Engineer: What is the target, and where does the antibody sit?

Analyst: It is cell division protein BolA from a Porticoccaceae bacterium, possibly just one domain. The site spans strands, adjoining loops and helices. Every structure and outcome here is computed, with no affinity measured.

Engineer: The target sequence is MNQNEINDLLNSNFKNSVIKVTLKDSYCNIFIASDQFKGLSKLKCQQLVYSYISEQIASGSIHAVDLKLMTLQEYRNEDSPK

The starting Fv is VH: QVQLVQSGAEVKKPGASVKVSCKASGYTFTDHIMHWVRQAPGQGLEWMGRINTGSGTTKYAPRLQDRVTMTRDTSTSTVYMELSSLRSEDTAVYYCASYGVLTDYWGQGTTVTVSS VL: DVVMTQSPLSLPVTLGQPASISCKSSQSLVDGWDRTNLNWFQQRPGQSPRRLIYQIALRFPGVPDRFSGSGSGTDFTLKISRVEAEDVGVYYCLQLLEEADLFGQGTRLEIK

Folding the sequences together gives this model.
């Protein structure tokens, strides 16, 4: 498992979206700005992301995932997302 | 089916060391993070550290980092936890565990008793 | 140092009634990141712990739907909608961090 595999899965499922993935020491950070989050609660946004990478998070090689999820409108309103 | 099988109970004197083994089966050993968690009598769970069984990279709880060493042997699918300079407060059940985002495998526990 | 604080530490509950357990992290969110790595474990008497909830609110496979998790930021809650006799045990929250995994002190649930 490497971050390119996760990045490719997310890009194939989040069209027209800003996606950044890092994987370090079994900790995965995922940033997504996407209109697919519009109208969803924070919990539902998280569940949507996990549904696209469910096989990867079911493996024991990823210890933790931290998420930063927003709509594209929210992204455009920020100076520098992190 | 996944199994984590630990070595048997140990009785040690203060100042000694103990090395507990944890043999994994039923999954690809090098794909997992292995944790060690201990529980003193009547107390809560205490995370001791983890080892990436593929790379051998470790991270230890700050309270224990001067006394704990975790290693693995990929040829036998076994993880080891060694705790040195034992004290009576190290008396506990020691668990190996593989818990990632969606995994939850625990060994049966190894009782280590430190008494003079 | 980051600590996870549970309340209450002892929770006597009448059979069939709801129960609620709080877990608070001393570390707040950074730069809008969600600390989704909050888990709840159950340890029945004489047994190894088992996972109930992962990612704050998602039930682990095989966990009854009377268990639910919620929360965000630093404040998290495990709820049992109707306590059953088999629910006796100690409940731990666990926060997964790069530097350390952090267990709460545990909440002992008893039937009164």
């Amino acid at each position: 498992m490497n971050q390119n595999e996760i990045n490719d899965l997310l890009n194939s499922n989040f069209k027209n979206s800003v996606i950044k993935v890092t994987l370090k020491d079994s900790y995965c950070n995922i940033f997504i700005a996407s209109d697919q989050f519009k109208g969803l609660s924070k919990l539902k946004c998280q569940q949507l992301v996990y549904s696209y990478i469910s096989e990867q998070i079911a493996s024991g090689s990823i210890h933790a995932v931290d998420l930063k999820l927003m709509t594209l409108q929210e992204y455009r309103n920020e100076d520098s997302p992190k | 089916q996944v199994q984590l099988v630990q070595s048997g109970a140990e009785v040690k004197k203060p100042g000694a060391s103990v090395k507990v083994s944890c043999k994994a089966s039923g999954y690809t050993f090098t794909d997992h993070i292995m944790h060690w968690v201990r529980q003193a009598p009547g107390q809560g769970l205490e995370w001791m550290g983890r080892i990436n069984t593929g790379s051998g990279t470790t991270k230890y709880a700050p309270r224990l980092q001067d006394r704990v060493t975790m290693t693995r042997d990929t040829s036998t699918s076994t993880v080891y936890m060694e705790l040195s300079s034992l004290r009576s407060e190290d008396t506990a059940v020691y668990y190996c565990a593989s818990y990632g985002v969606l995994t939850d495998y625990w060994g049966q526990g190894t009782t280590v008793t430190v008494s003079s | 140092d980051v600590v996870m604080t549970q309340s209450p530490l002892s929770l006597p509950v009448t059979l069939g009634q709801p129960a609620s357990i709080s877990c608070k992290s001393s570390q707040s969110l950074v730069d809008g990141w969600d600390r989704t790595n909050l888990n709840w474990f159950q340890q029945r008497p004489g047994q190894s712990p088992r996972r109930l909830i992962y990612q704050i609110a998602l039930r682990f496979p095989g966990v009854p739907d009377r268990f639910s998790g919620s929360g965000s930021g630093t404040d998290f809650t495990l709820k049992i909608s109707r306590v059953e006799a088999e629910d006796v045990g100690v409940y731990y929250c666990l926060q997964l961090l790069e530097e350390a995994d952090l267990f709460g002190q545990g909440t002992r649930l008893e039937i009164k």

Analyst: Numbering runs sequentially along each chain. Antibody residues are marked heavy or light; all others are the target's.

Engineer: The first mutant takes heavy Ile33 to Leu, heavy Thr53 to Leu, heavy Tyr99 to Lys and light Glu98 to Gln. Heavy Ile33 touches Ser26 and Gly60, heavy Thr53 has no stable contact, heavy Tyr99 grazes His63, and light Glu98 rests on Tyr27 near Asp25.

Analyst: Predicted affinity is far lower. No reliable pose emerges, so no single swap can be blamed.

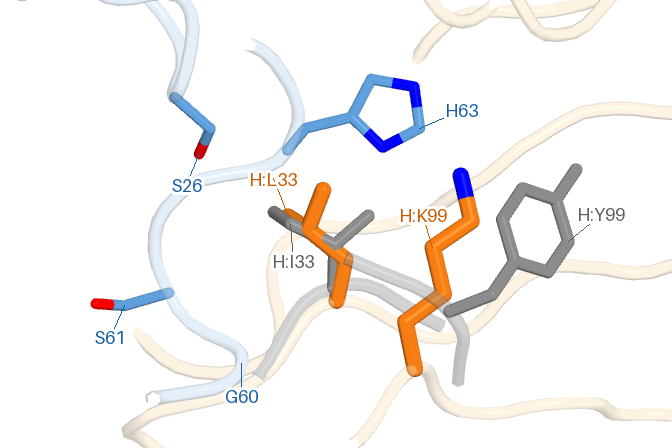
Heavy Ile33 to Leu and Tyr99 to Lys, overlaid on the earlier pose near Ser26, Gly60, Ser61 and His63, with old side chains gray, new ones orange and target residues blue. In every panel, a dashed line is a polar contact in that particular model; only those that persist from model to model count as bonds in the text.

Engineer: What about heavy Gly100 to Thr with light Arg35 to Lys? The glycine brushes Ile62 and His63, the arginine Asp66.

Analyst: The modelled interaction gets stronger, making this the incumbent. Heavy Thr100 hydrogen-bonds to the Gly60 backbone and packs against Gly60, Ile62 and His63, while light Lys35 stays peripheral. Threonine plausibly fills space that glycine leaves empty, though neither swap is isolated.

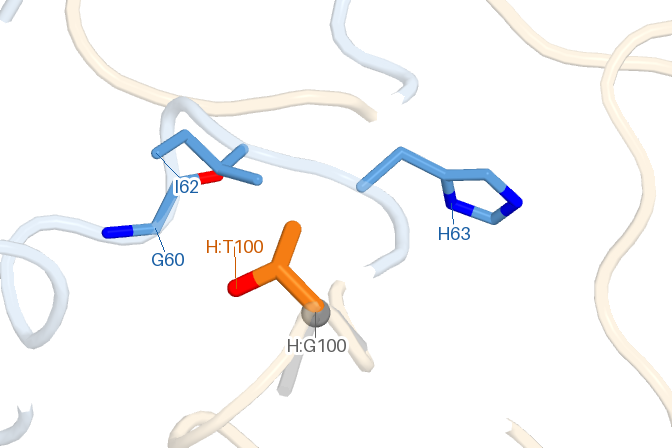
Heavy Gly100 to Thr beside Gly60, Ile62 and His63.

Engineer: And heavy Arg50 to Asn with light Lys35 to Asn? The arginine lies against His63; the lysine skims Asp66.

Analyst: The calculation disfavors them. Light Asn35 hydrogen-bonds to Tyr27 and Asp66, but heavy Asn50 has no lasting contact, and heavy His35 also leaves His63. Reduced cover over that ring may outweigh the new bonds.

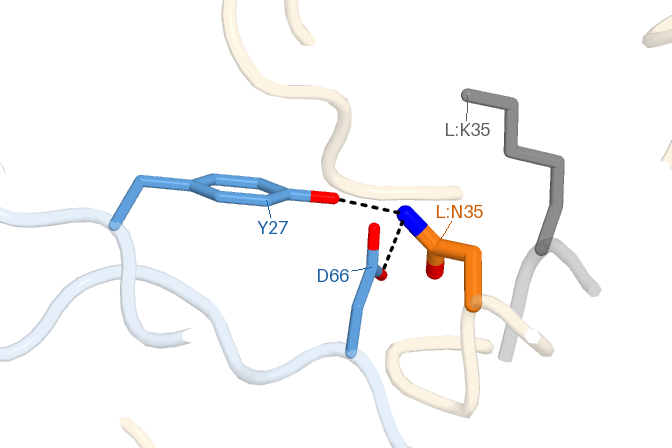
Light Lys35 to Asn beside Tyr27 and Asp66.

Engineer: Take heavy Arg50 to Ile, light Asp34 to Tyr, light Leu96 to Phe and light Asp101 to Ile. Light Asp34 forms a salt bridge with Lys42; the others all contact His63, the leucine also Ala64.

Analyst: The predicted effect is strongly negative, with no dependable pose. Removing three charges and adding bulk may be too much for this partly polar surface.

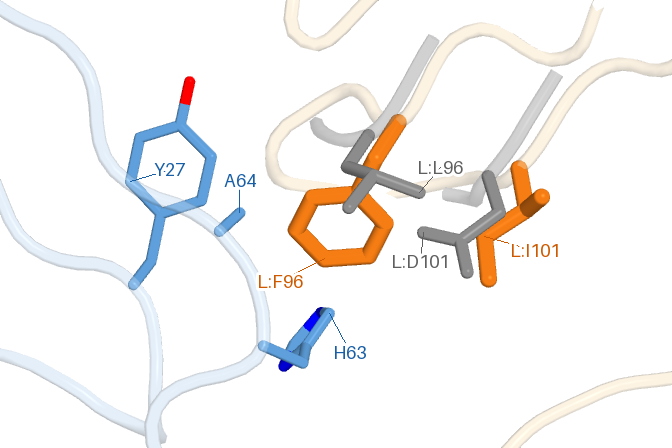
Light Leu96 to Phe and Asp101 to Ile near Tyr27, His63 and Ala64.

Engineer: How about heavy Asn52 to Tyr with light Thr36 to Val? The asparagine grazes Ser26; the threonine hydrogen-bonds to Asp66 and the Leu67 backbone.

Analyst: Predicted affinity is lower. Heavy Tyr52 meets Ser26 and bonds to the Asp25 backbone, but light Val36, lacking a hydroxyl, only leans on Asp66. In this setting, the lost hydrogen bonds may go uncompensated.

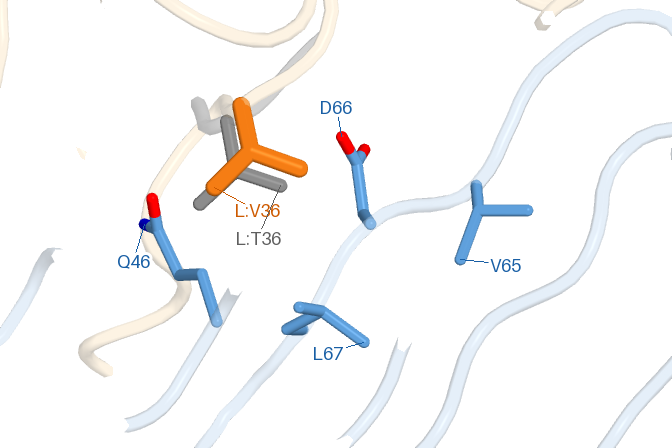
Light Thr36 to Val near Gln46, Val65, Asp66 and Leu67.

Engineer: Consider heavy His32 to Tyr, where histidine rests on Ser59, and light Asp31 to Gly, where aspartate brushes Lys68.

Analyst: The modelled interaction gets weaker. Heavy Tyr32 bonds to the Ser59 backbone and packs against Gly60, and light Gly31 makes a backbone bond to Lys68. Those contacts don't explain the decline, though packing on His63 and Tyr50 is lost elsewhere.

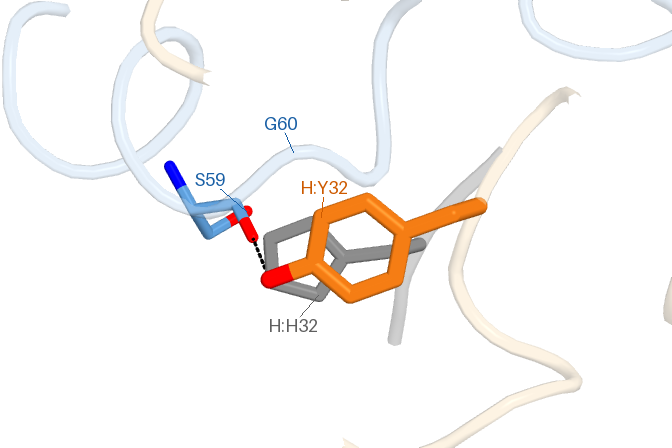
Heavy His32 to Tyr beside Ser59 and Gly60.

Engineer: Suppose light Thr36 to Val comes with light Leu97 to Arg. The threonine bonds to Asp66 and Leu67; the leucine skims Tyr27 and His63.

Analyst: That is predicted to diminish binding. Light Arg97 stays marginal, and light Val36 only brushes its neighbours, apparently giving up hydrogen bonds without gaining close packing.

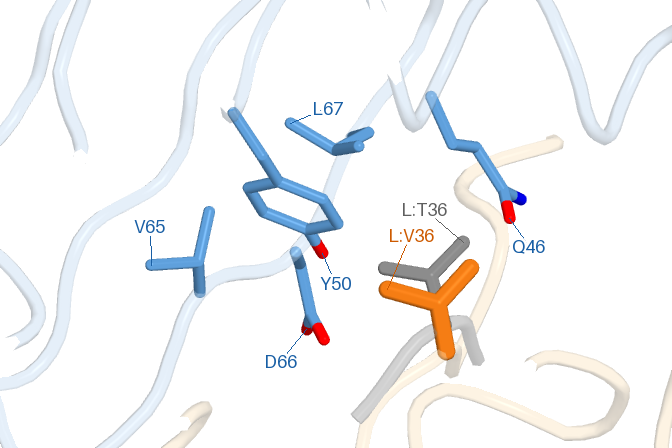
Light Thr36 to Val among Gln46, Tyr50, Val65, Asp66 and Leu67.

Engineer: Now heavy Asp31 to Gly, heavy Val101 to Ile, light Thr36 to Val and light Leu96 to Ile. The aspartate makes a backbone bond with Ser61, and the valine touches Tyr50, Ile57 and Ile62. The threonine bonds to Asp66 and Leu67, and the leucine meets His63 and Ala64.

Analyst: Predicted affinity is much higher, and all four enter the incumbent. Heavy Ile101 spans Ile57, Ile62, His63, Ala64 and Val65, while light Val36 now nestles against Gln46, Val65 and Leu67. Heavy Gly31 and light Ile96 make only glancing contact. Fuller hydrophobic packing is a likely reason, though no swap earns individual credit. The valine appears in two losing mutants, so its value may depend on its surroundings.

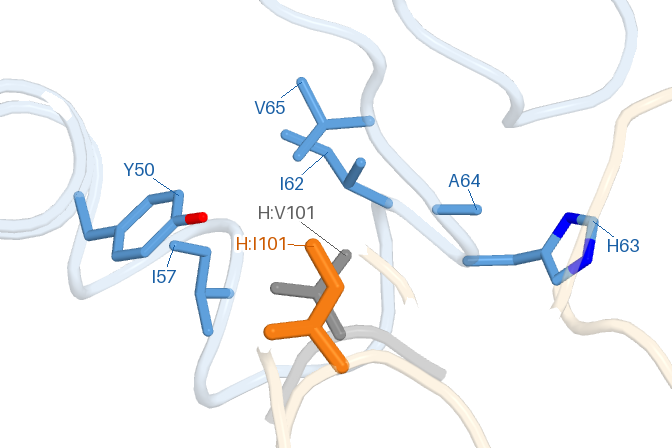
Heavy Val101 to Ile among Tyr50, Ile57 and Ile62 through Val65.

Engineer: What of heavy Thr100 to Gly with light Trp33 to Phe? The threonine touches Gly60 and His63; the tryptophan covers Asn29 through Phe31 and Asp66 through Lys68.

Analyst: The predicted effect is negative. Heavy Gly100 hardly reaches His63, and light Phe33 loses Phe31. Both smaller residues probably leave surface uncovered.

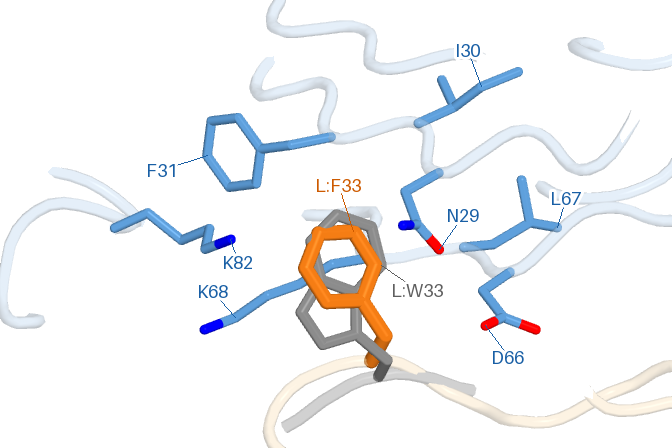
Light Trp33 to Phe near Asn29 through Phe31, Asp66 through Lys68, and Lys82.

Engineer: And heavy Ile33 to Val with heavy Asn52 to Tyr? Here the isoleucine packs against His63 and the asparagine hydrogen-bonds to Asp25.

Analyst: The pair is predicted to boost binding and joins the incumbent. Heavy Val33 keeps His63, while heavy Tyr52 lies against both Asp25 and His63. The tyrosine misses His63 in its earlier, losing mutant; perhaps the smaller valine or the intervening swaps let it settle there.

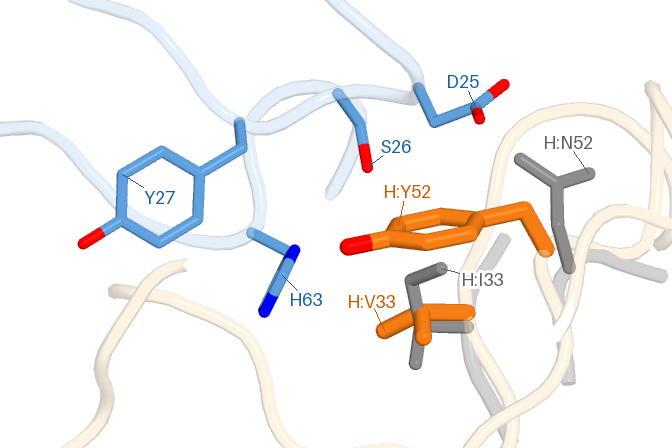
Heavy Asn52 to Tyr and Ile33 to Val near Asp25, Ser26, Tyr27 and His63.

Engineer: Take heavy Tyr52 to Asn with light Asp34 to Tyr. The tyrosine covers Asp25 and His63; the aspartate pairs with Lys42 and makes a backbone bond with Leu67.

Analyst: The modelled interaction gets much weaker. Heavy Asn52 bonds to Ser26 instead, and light Tyr34 retains only the backbone bond. Losing the ring packing and the salt bridge together probably accounts for it.

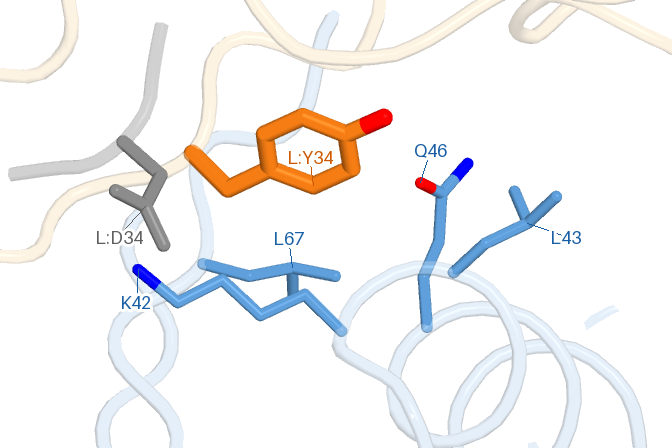
Light Asp34 to Tyr near Lys42, Leu43, Gln46 and Leu67.

Engineer: How about heavy Tyr99 to Phe with light Gln55 to Leu? The tyrosine grazes His63; the glutamine packs against Tyr50 and hydrogen-bonds to it.

Analyst: Predicted affinity is essentially unchanged, so the incumbent stays. Heavy Phe99 has no persistent contact, and light Leu55 still packs against Tyr50, suggesting that the hydrogen bond is dispensable.

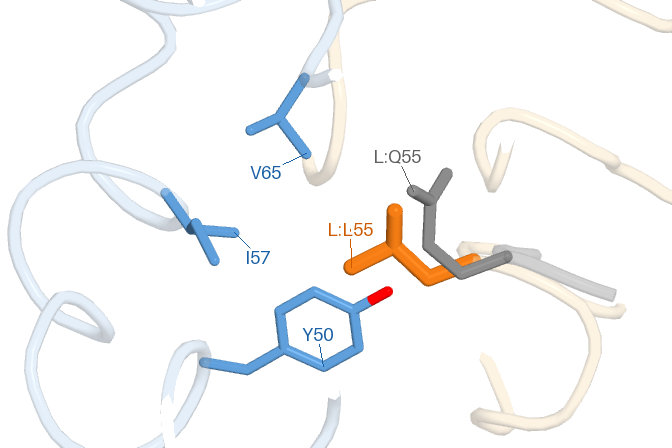
Light Gln55 to Leu near Tyr50, Ile57 and Val65.

Engineer: Consider heavy Val33 to Arg with light Gly32 to Asp. The valine sits against His63; the glycine skims Lys68.

Analyst: The calculation strongly disfavors this mutant and finds no trustworthy pose. Arginine may crowd the space by His63, or the light loop may need glycine's flexibility.

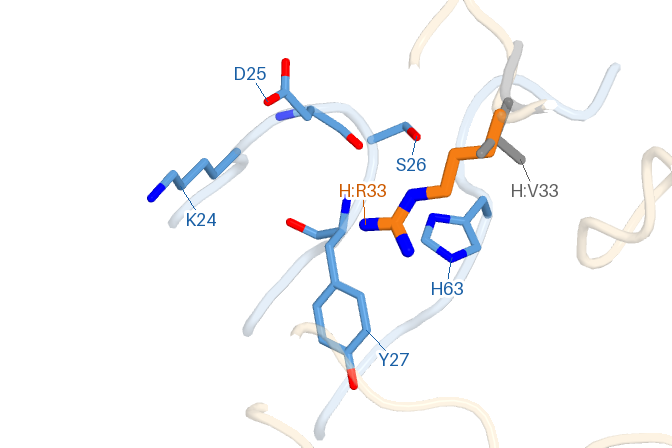
Heavy Val33 to Arg, overlaid on the earlier pose near Lys24 through Tyr27 and His63.

Engineer: What about heavy Tyr52 to Asp with heavy Tyr99 to Lys? The first packs against Asp25 and His63; the second brushes His63.

Analyst: Predicted affinity is lower. Heavy Lys99 remains marginal, while heavy Asp52 gives up the ring's packing and puts a negative charge near Asp25, which probably repels it.

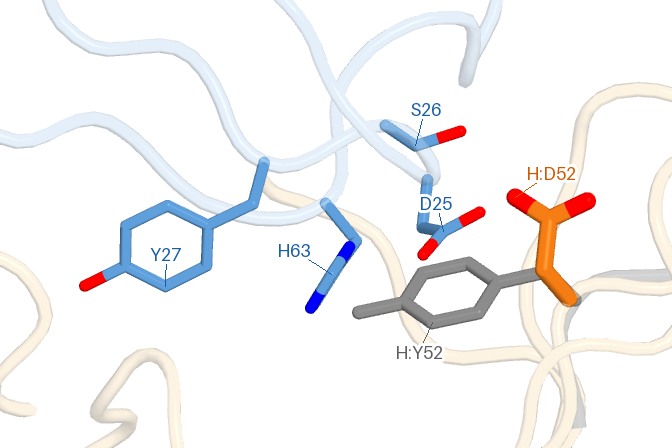
Heavy Tyr52 to Asp near Asp25, Ser26, Tyr27 and His63.

Engineer: And heavy Ile101 to Lys with heavy Leu102 to Val? The isoleucine contacts Ile57, Ile62, Ala64 and Val65, with a backbone bond to His63; the leucine touches Ile57 and Ala58.

Analyst: This is predicted to diminish binding sharply, and no credible pose remains. Burying a charge in that hydrophobic patch is probably costly, and shortening the leucine may add to the loss.

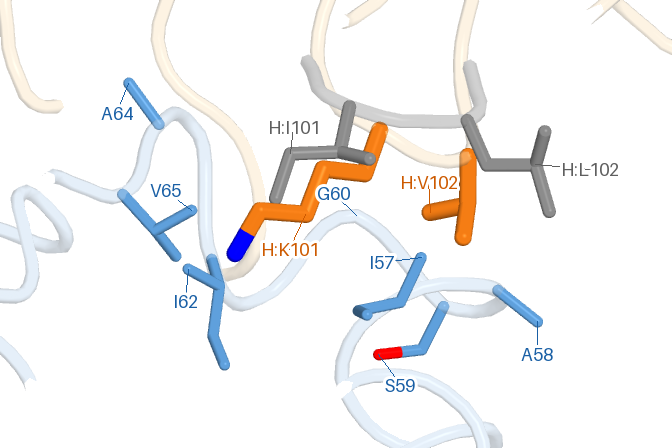
Heavy Ile101 to Lys and Leu102 to Val, overlaid on the earlier pose near Ile57 through Gly60, Ile62, Ala64 and Val65.

Engineer: Which design comes out best?

Analyst: The incumbent, with heavy Gly31, Val33, Tyr52, Thr100 and Ile101 and light Lys35, Val36 and Ile96. Its interface is confidently modelled, and its predicted affinity is far higher than at the start. Its sequence is VH: QVQLVQSGAEVKKPGASVKVSCKASGYTFTGHVMHWVRQAPGQGLEWMGRIYTGSGTTKYAPRLQDRVTMTRDTSTSTVYMELSSLRSEDTAVYYCASYTILTDYWGQGTTVTVSS VL: DVVMTQSPLSLPVTLGQPASISCKSSQSLVDGWDKVNLNWFQQRPGQSPRRLIYQIALRFPGVPDRFSGSGSGTDFTLKISRVEAEDVGVYYCLQILEEADLFGQGTRLEIK

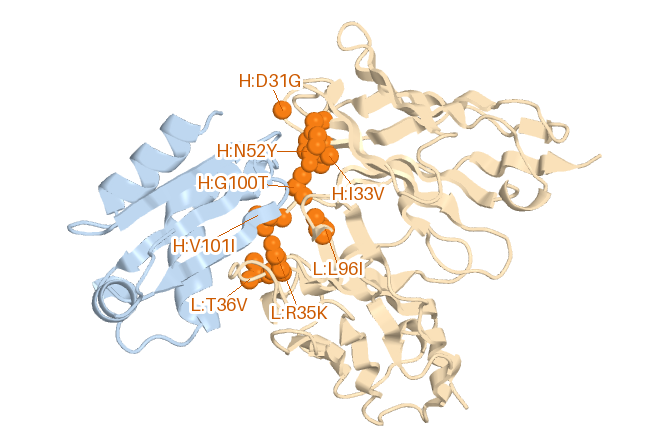
The whole final complex, target pale blue and binder pale orange, with side chains that differ from the start as orange spheres.

Engineer: So what does this target want?

Analyst: The predictions favor aliphatic side chains at heavy 101 and 102, over the patch around Ile57. They favor surrounding His63 with compact heavy Val33 and Thr100, long heavy Arg50 and aromatic heavy Tyr52. Light Trp33 supplies a broad ring across the strands, light Asp34 and Lys35 complement the charges of Lys42 and Asp66, and light Asn37 hydrogen-bonds to Val65 and Asp66. Valine suits light 36 where it can pack closely.

Since the swaps come in groups, the cautions are inferences: avoid charge at heavy 101, a long charged residue at heavy 33, an acid facing Asp25, and losing the Lys42 salt bridge. Here the predictions reward close packing more consistently than added hydrogen bonds.